Biochemist: Which surface does this minibinder cover? The target is an AHH domain-containing protein from Rhodanobacteraceae.

Target: MTKEVAANKGDPFKKFGTHSADMRVALNQINPALAYKVGNMEWLNQVKQGIRYENGETISELSERMFLVAAMVELATSHDPSKVLASNMKAAGDPKPEGETEAHHIVAFKAQGAHASRRLLFRWRVAINDKDNGVHLPAFKRSVVVSIPDALKHRPVHTDVYHMAVFRRLDTYAKTDGTDTAVGREALKSIKRKILNGTFPYLREHQR

Starting binder: MSEEVKQLVEAAEKDDFEKIFGILLKIGNDEIREFKKIVEKKYEEAGDDKDKKEIAIAALYLANFVLKENQ

Modelled complex:
Amino acid sequence: MTKEVAANKGDPFKKFGTHSADMRVALNQINPALAYKVGNMEWLNQVKQGIRYENGETISELSERMFLVAAMVELATSHDPSKVLASNMKAAGDPKPEGETEAHHIVAFKAQGAHASRRLLFRWRVAINDKDNGVHLPAFKRSVVVSIPDALKHRPVHTDVYHMAVFRRLDTYAKTDGTDTAVGREALKSIKRKILNGTFPYLREHQR
Amino acid sequence: MSEEVKQLVEAAEKDDFEKIFGILLKIGNDEIREFKKIVEKKYEEAGDDKDKKEIAIAALYLANFVLKENQ
Repeated sequence: MTKEVAANKGDPFKKFGTHSADMRVALNQINPALAYKVGNMEWLNQVKQGIRYENGETISELSERMFLVAAMVELATSHDPSKVLASNMKAAGDPKPEGETEAHHIVAFKAQGAHASRRLLFRWRVAINDKDNGVHLPAFKRSVVVSIPDALKHRPVHTDVYHMAVFRRLDTYAKTDGTDTAVGREALKSIKRKILNGTFPYLREHQR
Repeated sequence: MSEEVKQLVEAAEKDDFEKIFGILLKIGNDEIREFKKIVEKKYEEAGDDKDKKEIAIAALYLANFVLKENQ
């Protein structure tokens, strides 16, 4: 069945851009009065419709709920999240170092074990590709990167133990303040320091 | 109503949009359209409750997004 969608010109499946524009388009397909109401709210906050990154940092004027929705759409539509993350880190003054490195999402982009951590990040209004959710790591177990000699290696770190350890640390900070963005950024920086100095747990023996 | 649509409605009642999105990505378009109709009714029934109306708007947005992705 090939029924042409009678959508307006916006296509919510296009690359990064204004999620708010795509939201208005999607809602027009089902209820123009509802779409108008939603569109006006976001139009009044024009500067930061949806989610975007400035100097690598998440910028959004959406409500908490709508931020979560937009952040999840980013998860579903990103074609190369590691490149987006690395670009944001570079814009923030943290370019890819010399050597065999990959940009690592501290809170994982796709892993099921990071589900709860992603929810904490988004409540802090930190989107998944924010500069503070990134750290450059040696790509493989065998990779040697002189500038980060003590860092954990990217590929071996993706374990259930790692994802649980990330959640536990984020949750501790969230109990202090689950909505203050600065608290969320400090939680991520705390994890990043331990990853870079090789002390962040990711194996069962690290837990005891 | 299918089991998956019941799960979607329950997730919306719990304000659990990650679960909603996960289910929407796994089911067929007919089930998504059934969910949309339920959510549209909940929007109208919410009256002056802005939180319930925003829940409905968010759910409709995700449902339409997935329908568009499935084309």

Structural biologist: A largely helical, nonpolar patch including the target's Met66, Val69, Met72, Val73 and Ala76, with Arg65 alongside. The binder covers it mainly with its second and fourth helices. All structures and binding changes here are computed, and none is confirmed by measurement.

Biochemist: What does the swap F65M do?

Structural biologist: The binder's Phe65, in helix 4, lies against the target's Pro12, Phe13, Val73, Ala76 and Thr77. The mutant scores below the starting design. The binder shifts, its methionine meeting the target's Phe16, Ala26 and Val73, and its Glu69 also reaching Phe16. A flexible chain probably covers this patch less well than a flat ring.

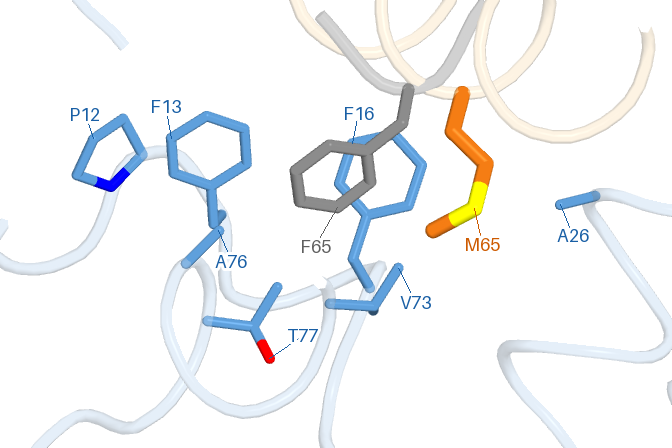
F65M with the target's Pro12, Phe13, Phe16, Ala26, Val73, Ala76 and Thr77, the old side chain in gray, the new in orange and target residues in blue. These views use one predicted model apiece and draw its polar contacts as dashes; the description keeps to bonds found in a majority of the models.

Biochemist: And V66M, next door?

Structural biologist: The binder's Val66 has no consistent contact with the target, yet the mutant is predicted to bind more weakly. Methionine makes none either, but the pose moves and the binder's Tyr43 leaves the target's Leu34. The effect may be indirect.

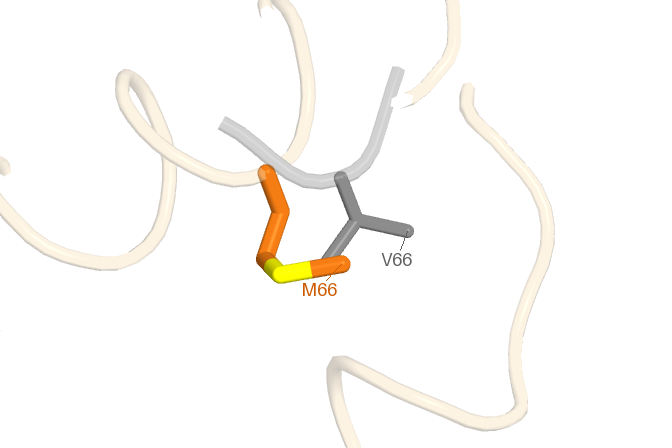
V66M, with no target residue near enough to draw.

Biochemist: What about Q71I?

Structural biologist: Gln71 ends the binder, in a loop with no lasting hold on the target. This mutant scores about level with the incumbent, our best design so far, which is still the starting one. Isoleucine finds no partner, although the binder resettles and its Phe65 gains the target's Phe16.

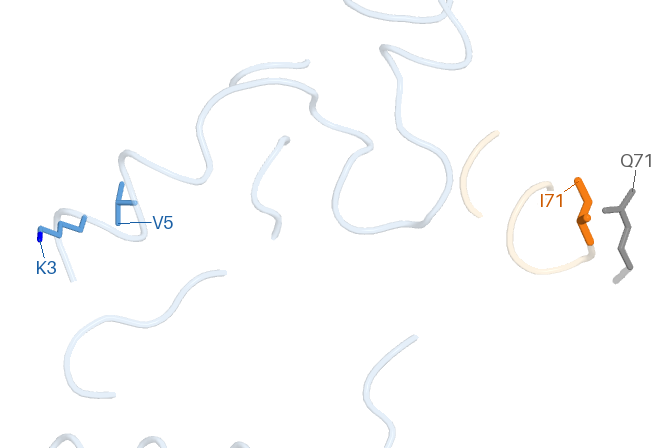
Q71I with the target's Lys3 and Val5.

Biochemist: How does F17E fare?

Structural biologist: The binder's Phe17, in helix 2, rests on the target's Arg65 and Val69. With glutamate it scores far below the incumbent. No reliable pose emerges. Even with an arginine nearby, burying a charge against valine is probably too costly.

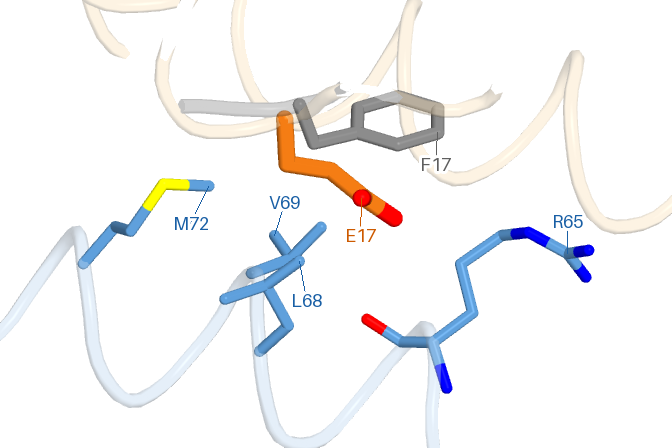
F17E laid onto the earlier design's pose, with the target's Arg65, Leu68, Val69 and Met72.

Biochemist: What happens with K50P?

Structural biologist: The binder's Lys50, at the start of helix 4, makes no regular target contact. The mutant is predicted to bind more tightly and becomes the incumbent. Proline makes none either, but the binder moves: its Tyr61 gains the target's Val47, while its Tyr43 loses Leu34. Proline often suits a helix's first turn and may steady this one, though the contacts alone don't explain the gain.

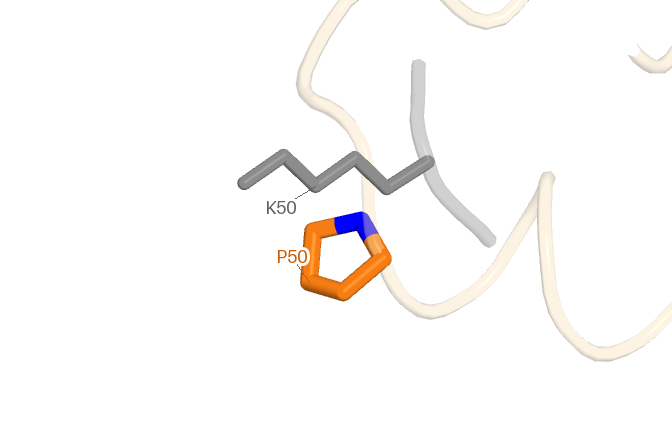
K50P, with no target residue close enough to show.

Biochemist: With Pro50 carried forward, what does E69Q do?

Structural biologist: The binder's Glu69, late in helix 4, has no persistent partner on the target. The score is essentially unchanged, so the incumbent stays. In a shifted pose, glutamine just grazes the target's Ala76. The charge here seems to matter little.

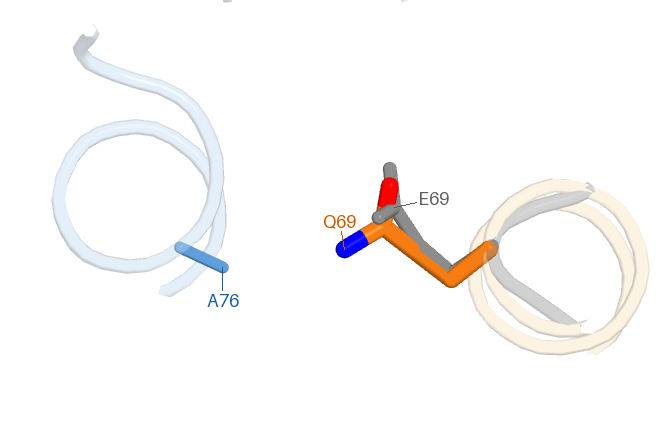
E69Q, with the old binder laid onto the new pose, beside the target's Ala76.

Biochemist: And Y61L?

Structural biologist: The binder's Tyr61, midway along helix 4, leans on the target's Val47 and Val69. Leucine scores below it. The binder shifts so that leucine meets the target's Trp43 and Met66 instead, while the binder's Phe65 picks up the target's Leu44. Losing both valine contacts may outweigh those gains.

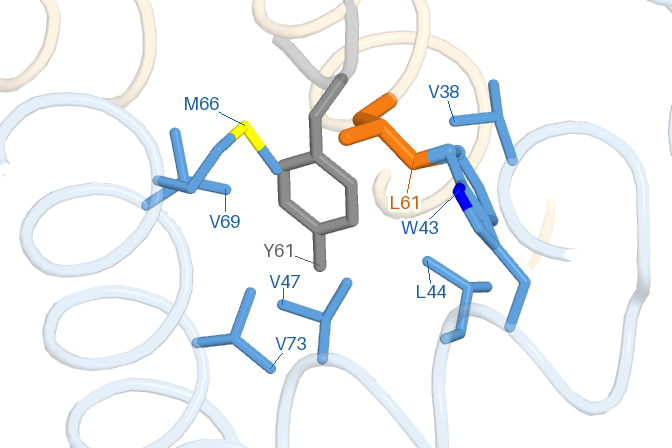
Y61L with the target's Val38, Trp43, Leu44, Val47, Met66, Val69 and Val73.

Biochemist: What comes of L62R?

Structural biologist: The binder's Leu62, also in helix 4, sits against the target's Val69. This mutant is predicted to bind far more weakly. Its placement is uncertain, but a long, charged side chain probably suits that nonpolar spot poorly, especially near the target's positive Arg65.

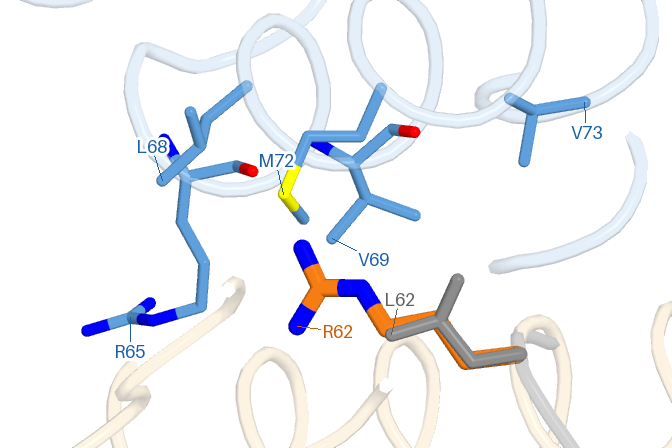
L62R laid onto the earlier design's pose, with the target's Arg65, Leu68, Val69, Met72 and Val73.

Biochemist: How about E54Y?

Structural biologist: From helix 4, the binder's Glu54 hydrogen-bonds to the target's Ser63, forms a salt bridge with Arg65 and lies against Met66. The mutant scores far below the incumbent. There is no trustworthy pose to inspect, but tyrosine cannot keep the salt bridge, and its bulk probably disturbs the hydrogen bond too.

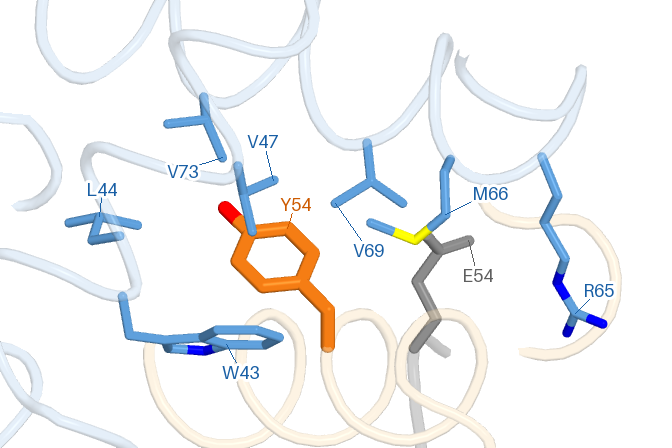
E54Y with the target's Trp43, Leu44, Val47, Arg65, Met66, Val69 and Val73.

Biochemist: What does F17M do?

Structural biologist: The binder's Phe17 still rests on the target's Arg65 and Val69. Methionine scores above it, giving a new incumbent. The pose adjusts but the partners are the same, so contacts don't settle why. Unlike glutamate, methionine keeps the site nonpolar, and it may mould to the surface better than a rigid ring.

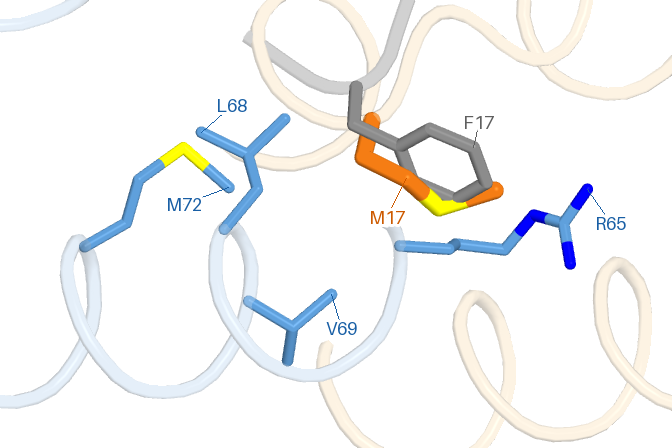
F17M with the target's Arg65, Leu68, Val69 and Met72.

Biochemist: Keeping Pro50 and Met17, what about D51Y?

Structural biologist: The binder's Asp51, early in helix 4, forms another salt bridge with the target's Arg65. Predicted binding is weaker with tyrosine. The binder moves and the ring only brushes that arginine, so the lost charge pairing is the likely cost.

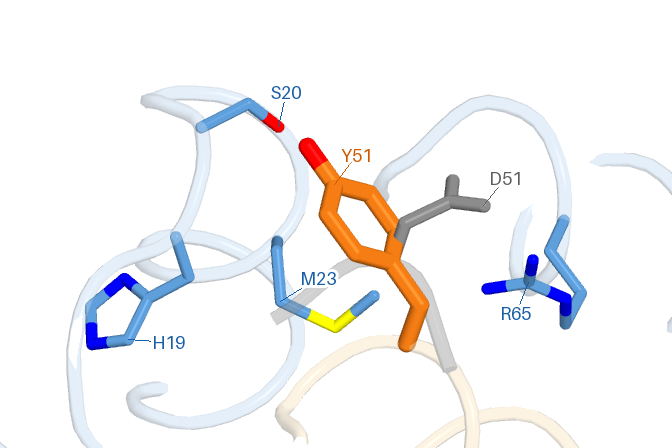
D51Y with the target's His19, Ser20, Met23 and Arg65.

Biochemist: And Y61V?

Structural biologist: In this incumbent, the binder's Tyr61 contacts the target's Trp43, Leu44, Val47, Val69 and Val73. The mutant is predicted to bind more tightly and takes over. Valine keeps all those partners except Val73. As the binder shifts, its Asp15 settles against the target's Arg65 and its Leu62 reaches Met72. A compact side chain may let the helix seat better while holding Val47 and Val69, which leucine lost. Leucine was tested before Met17 arrived, though, so that comparison is imperfect.

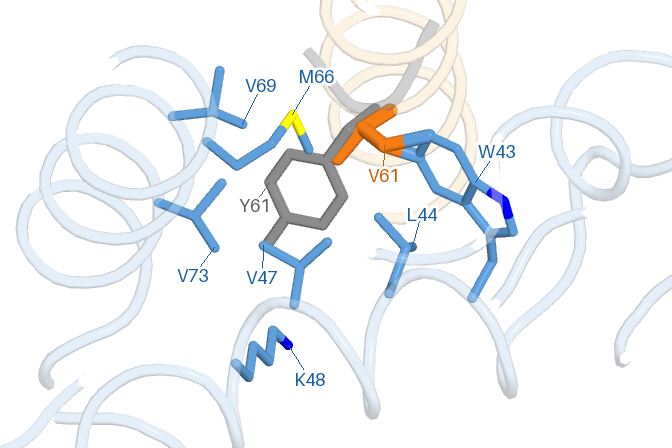
Y61V with the target's Trp43, Leu44, Val47, Lys48, Met66, Val69 and Val73.

Biochemist: With Val61 now included, how does F21W do?

Structural biologist: The binder's Phe21, in helix 2, covers the target's Met72 and Ala76. Tryptophan scores far below it. It touches the same residues, so the contacts leave the drop unexplained. The larger ring may be too bulky to fit comfortably.

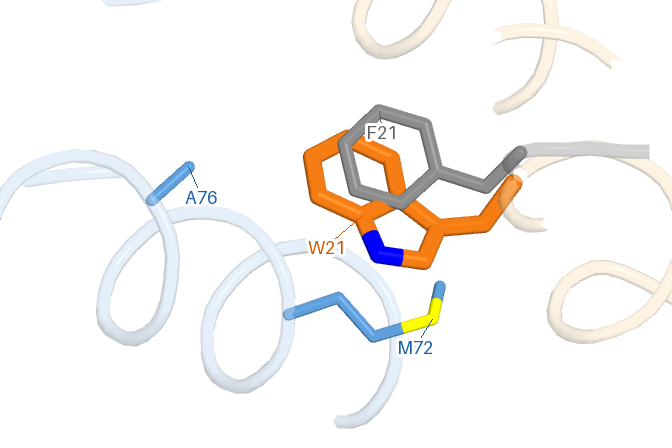
F21W with the target's Met72 and Ala76.

Biochemist: What about A58V?

Structural biologist: The binder's Ala58, in helix 4, nestles against the target's Arg65. The mutant is predicted to bind much more weakly. No dependable pose is found. The helices probably approach too closely here for valine's extra methyl groups.

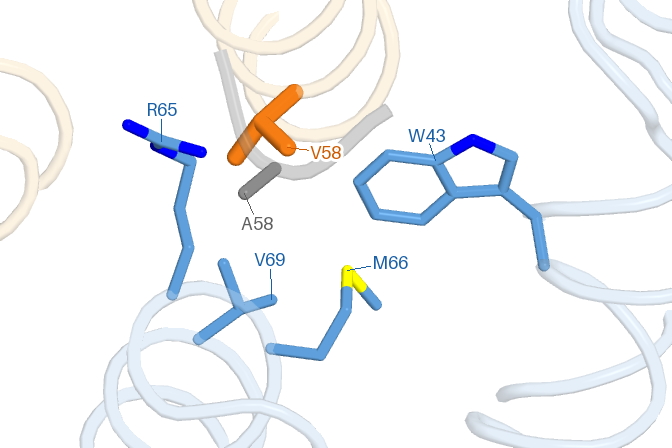
A58V with the target's Trp43, Arg65, Met66 and Val69.

Biochemist: And K36T?

Structural biologist: The binder's Lys36, in helix 3, doesn't steadily engage the target. The mutant scores about the same as the incumbent and isn't kept. Threonine only skims the target's Tyr36, probably too lightly to matter.

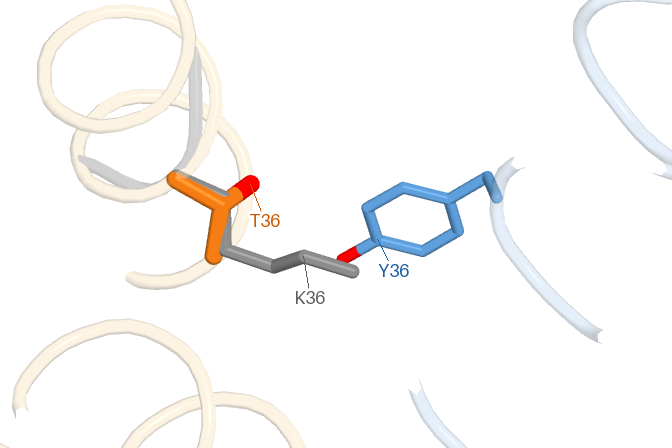
K36T, with the old binder laid onto the new pose, beside the target's Tyr36.

Biochemist: What does K53R change?

Structural biologist: The binder's Lys53, in helix 4, has no stable target contact. Predicted binding is about unchanged, and the incumbent stands. Arginine keeps the charge and makes only glancing contact with the target's Gly10 and Asp11, which apparently adds little.

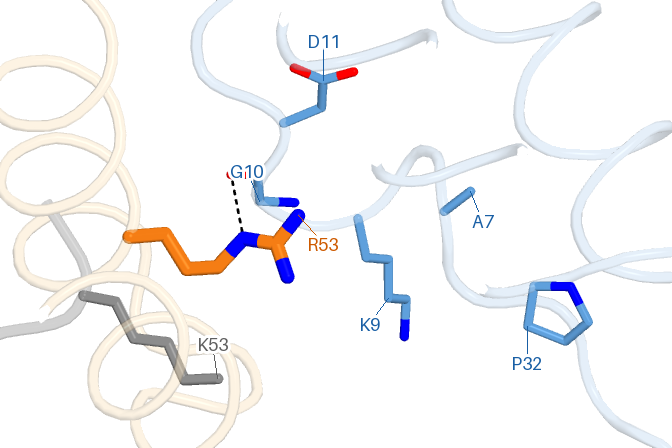
K53R with the target's Ala7, Lys9, Gly10, Asp11 and Pro32.

Biochemist: Which design comes out best overall?

Structural biologist: The one carrying K50P, F17M and Y61V. It scores far above the start, and its interface is predicted with confidence.

Final binder: MSEEVKQLVEAAEKDDMEKIFGILLKIGNDEIREFKKIVEKKYEEAGDDPDKKEIAIAALVLANFVLKENQ

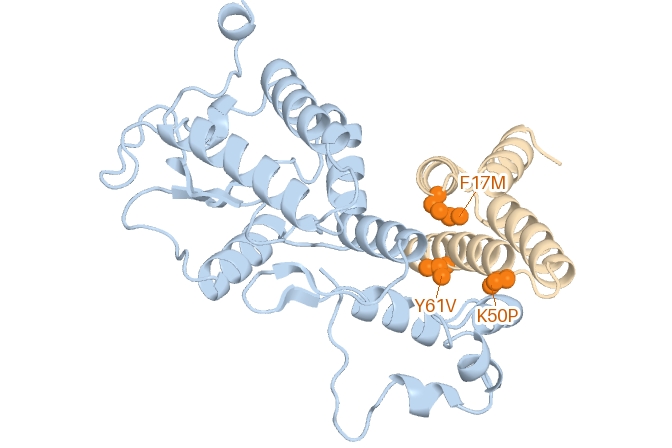
The whole final complex, with the target in pale blue, the binder in pale orange and side chains that differ from the start as orange spheres.

Biochemist: So what does this target want from a binder?

Structural biologist: The predictions favor acidic side chains around the target's Arg65, supplied by the binder's Asp15, Asp51 and Glu54, with Glu54 also bonding to the target's Ser63. The binder's Glu18 pairs with the target's Arg119, though neither it nor Asp15 was varied.

Beside these, they favor closely fitted nonpolar side chains. The binder's Met17 and Leu62 cover the target's Val69, and its Phe21 covers Met72 and Ala76. Its small Ala58 fits against the target's Arg65, its compact Val61 meets Trp43, Leu44, Val47 and Val69, and its Phe65 spans Leu44, Val73, Ala76 and Thr77. Away from the contacts, proline is favored at binder position 50.

On the binder, the predictions argue against charge at 17 or 62, extra bulk at 21 or 58, tyrosine in place of the acids at 51 and 54, leucine at 61, and methionine at 65 or 66.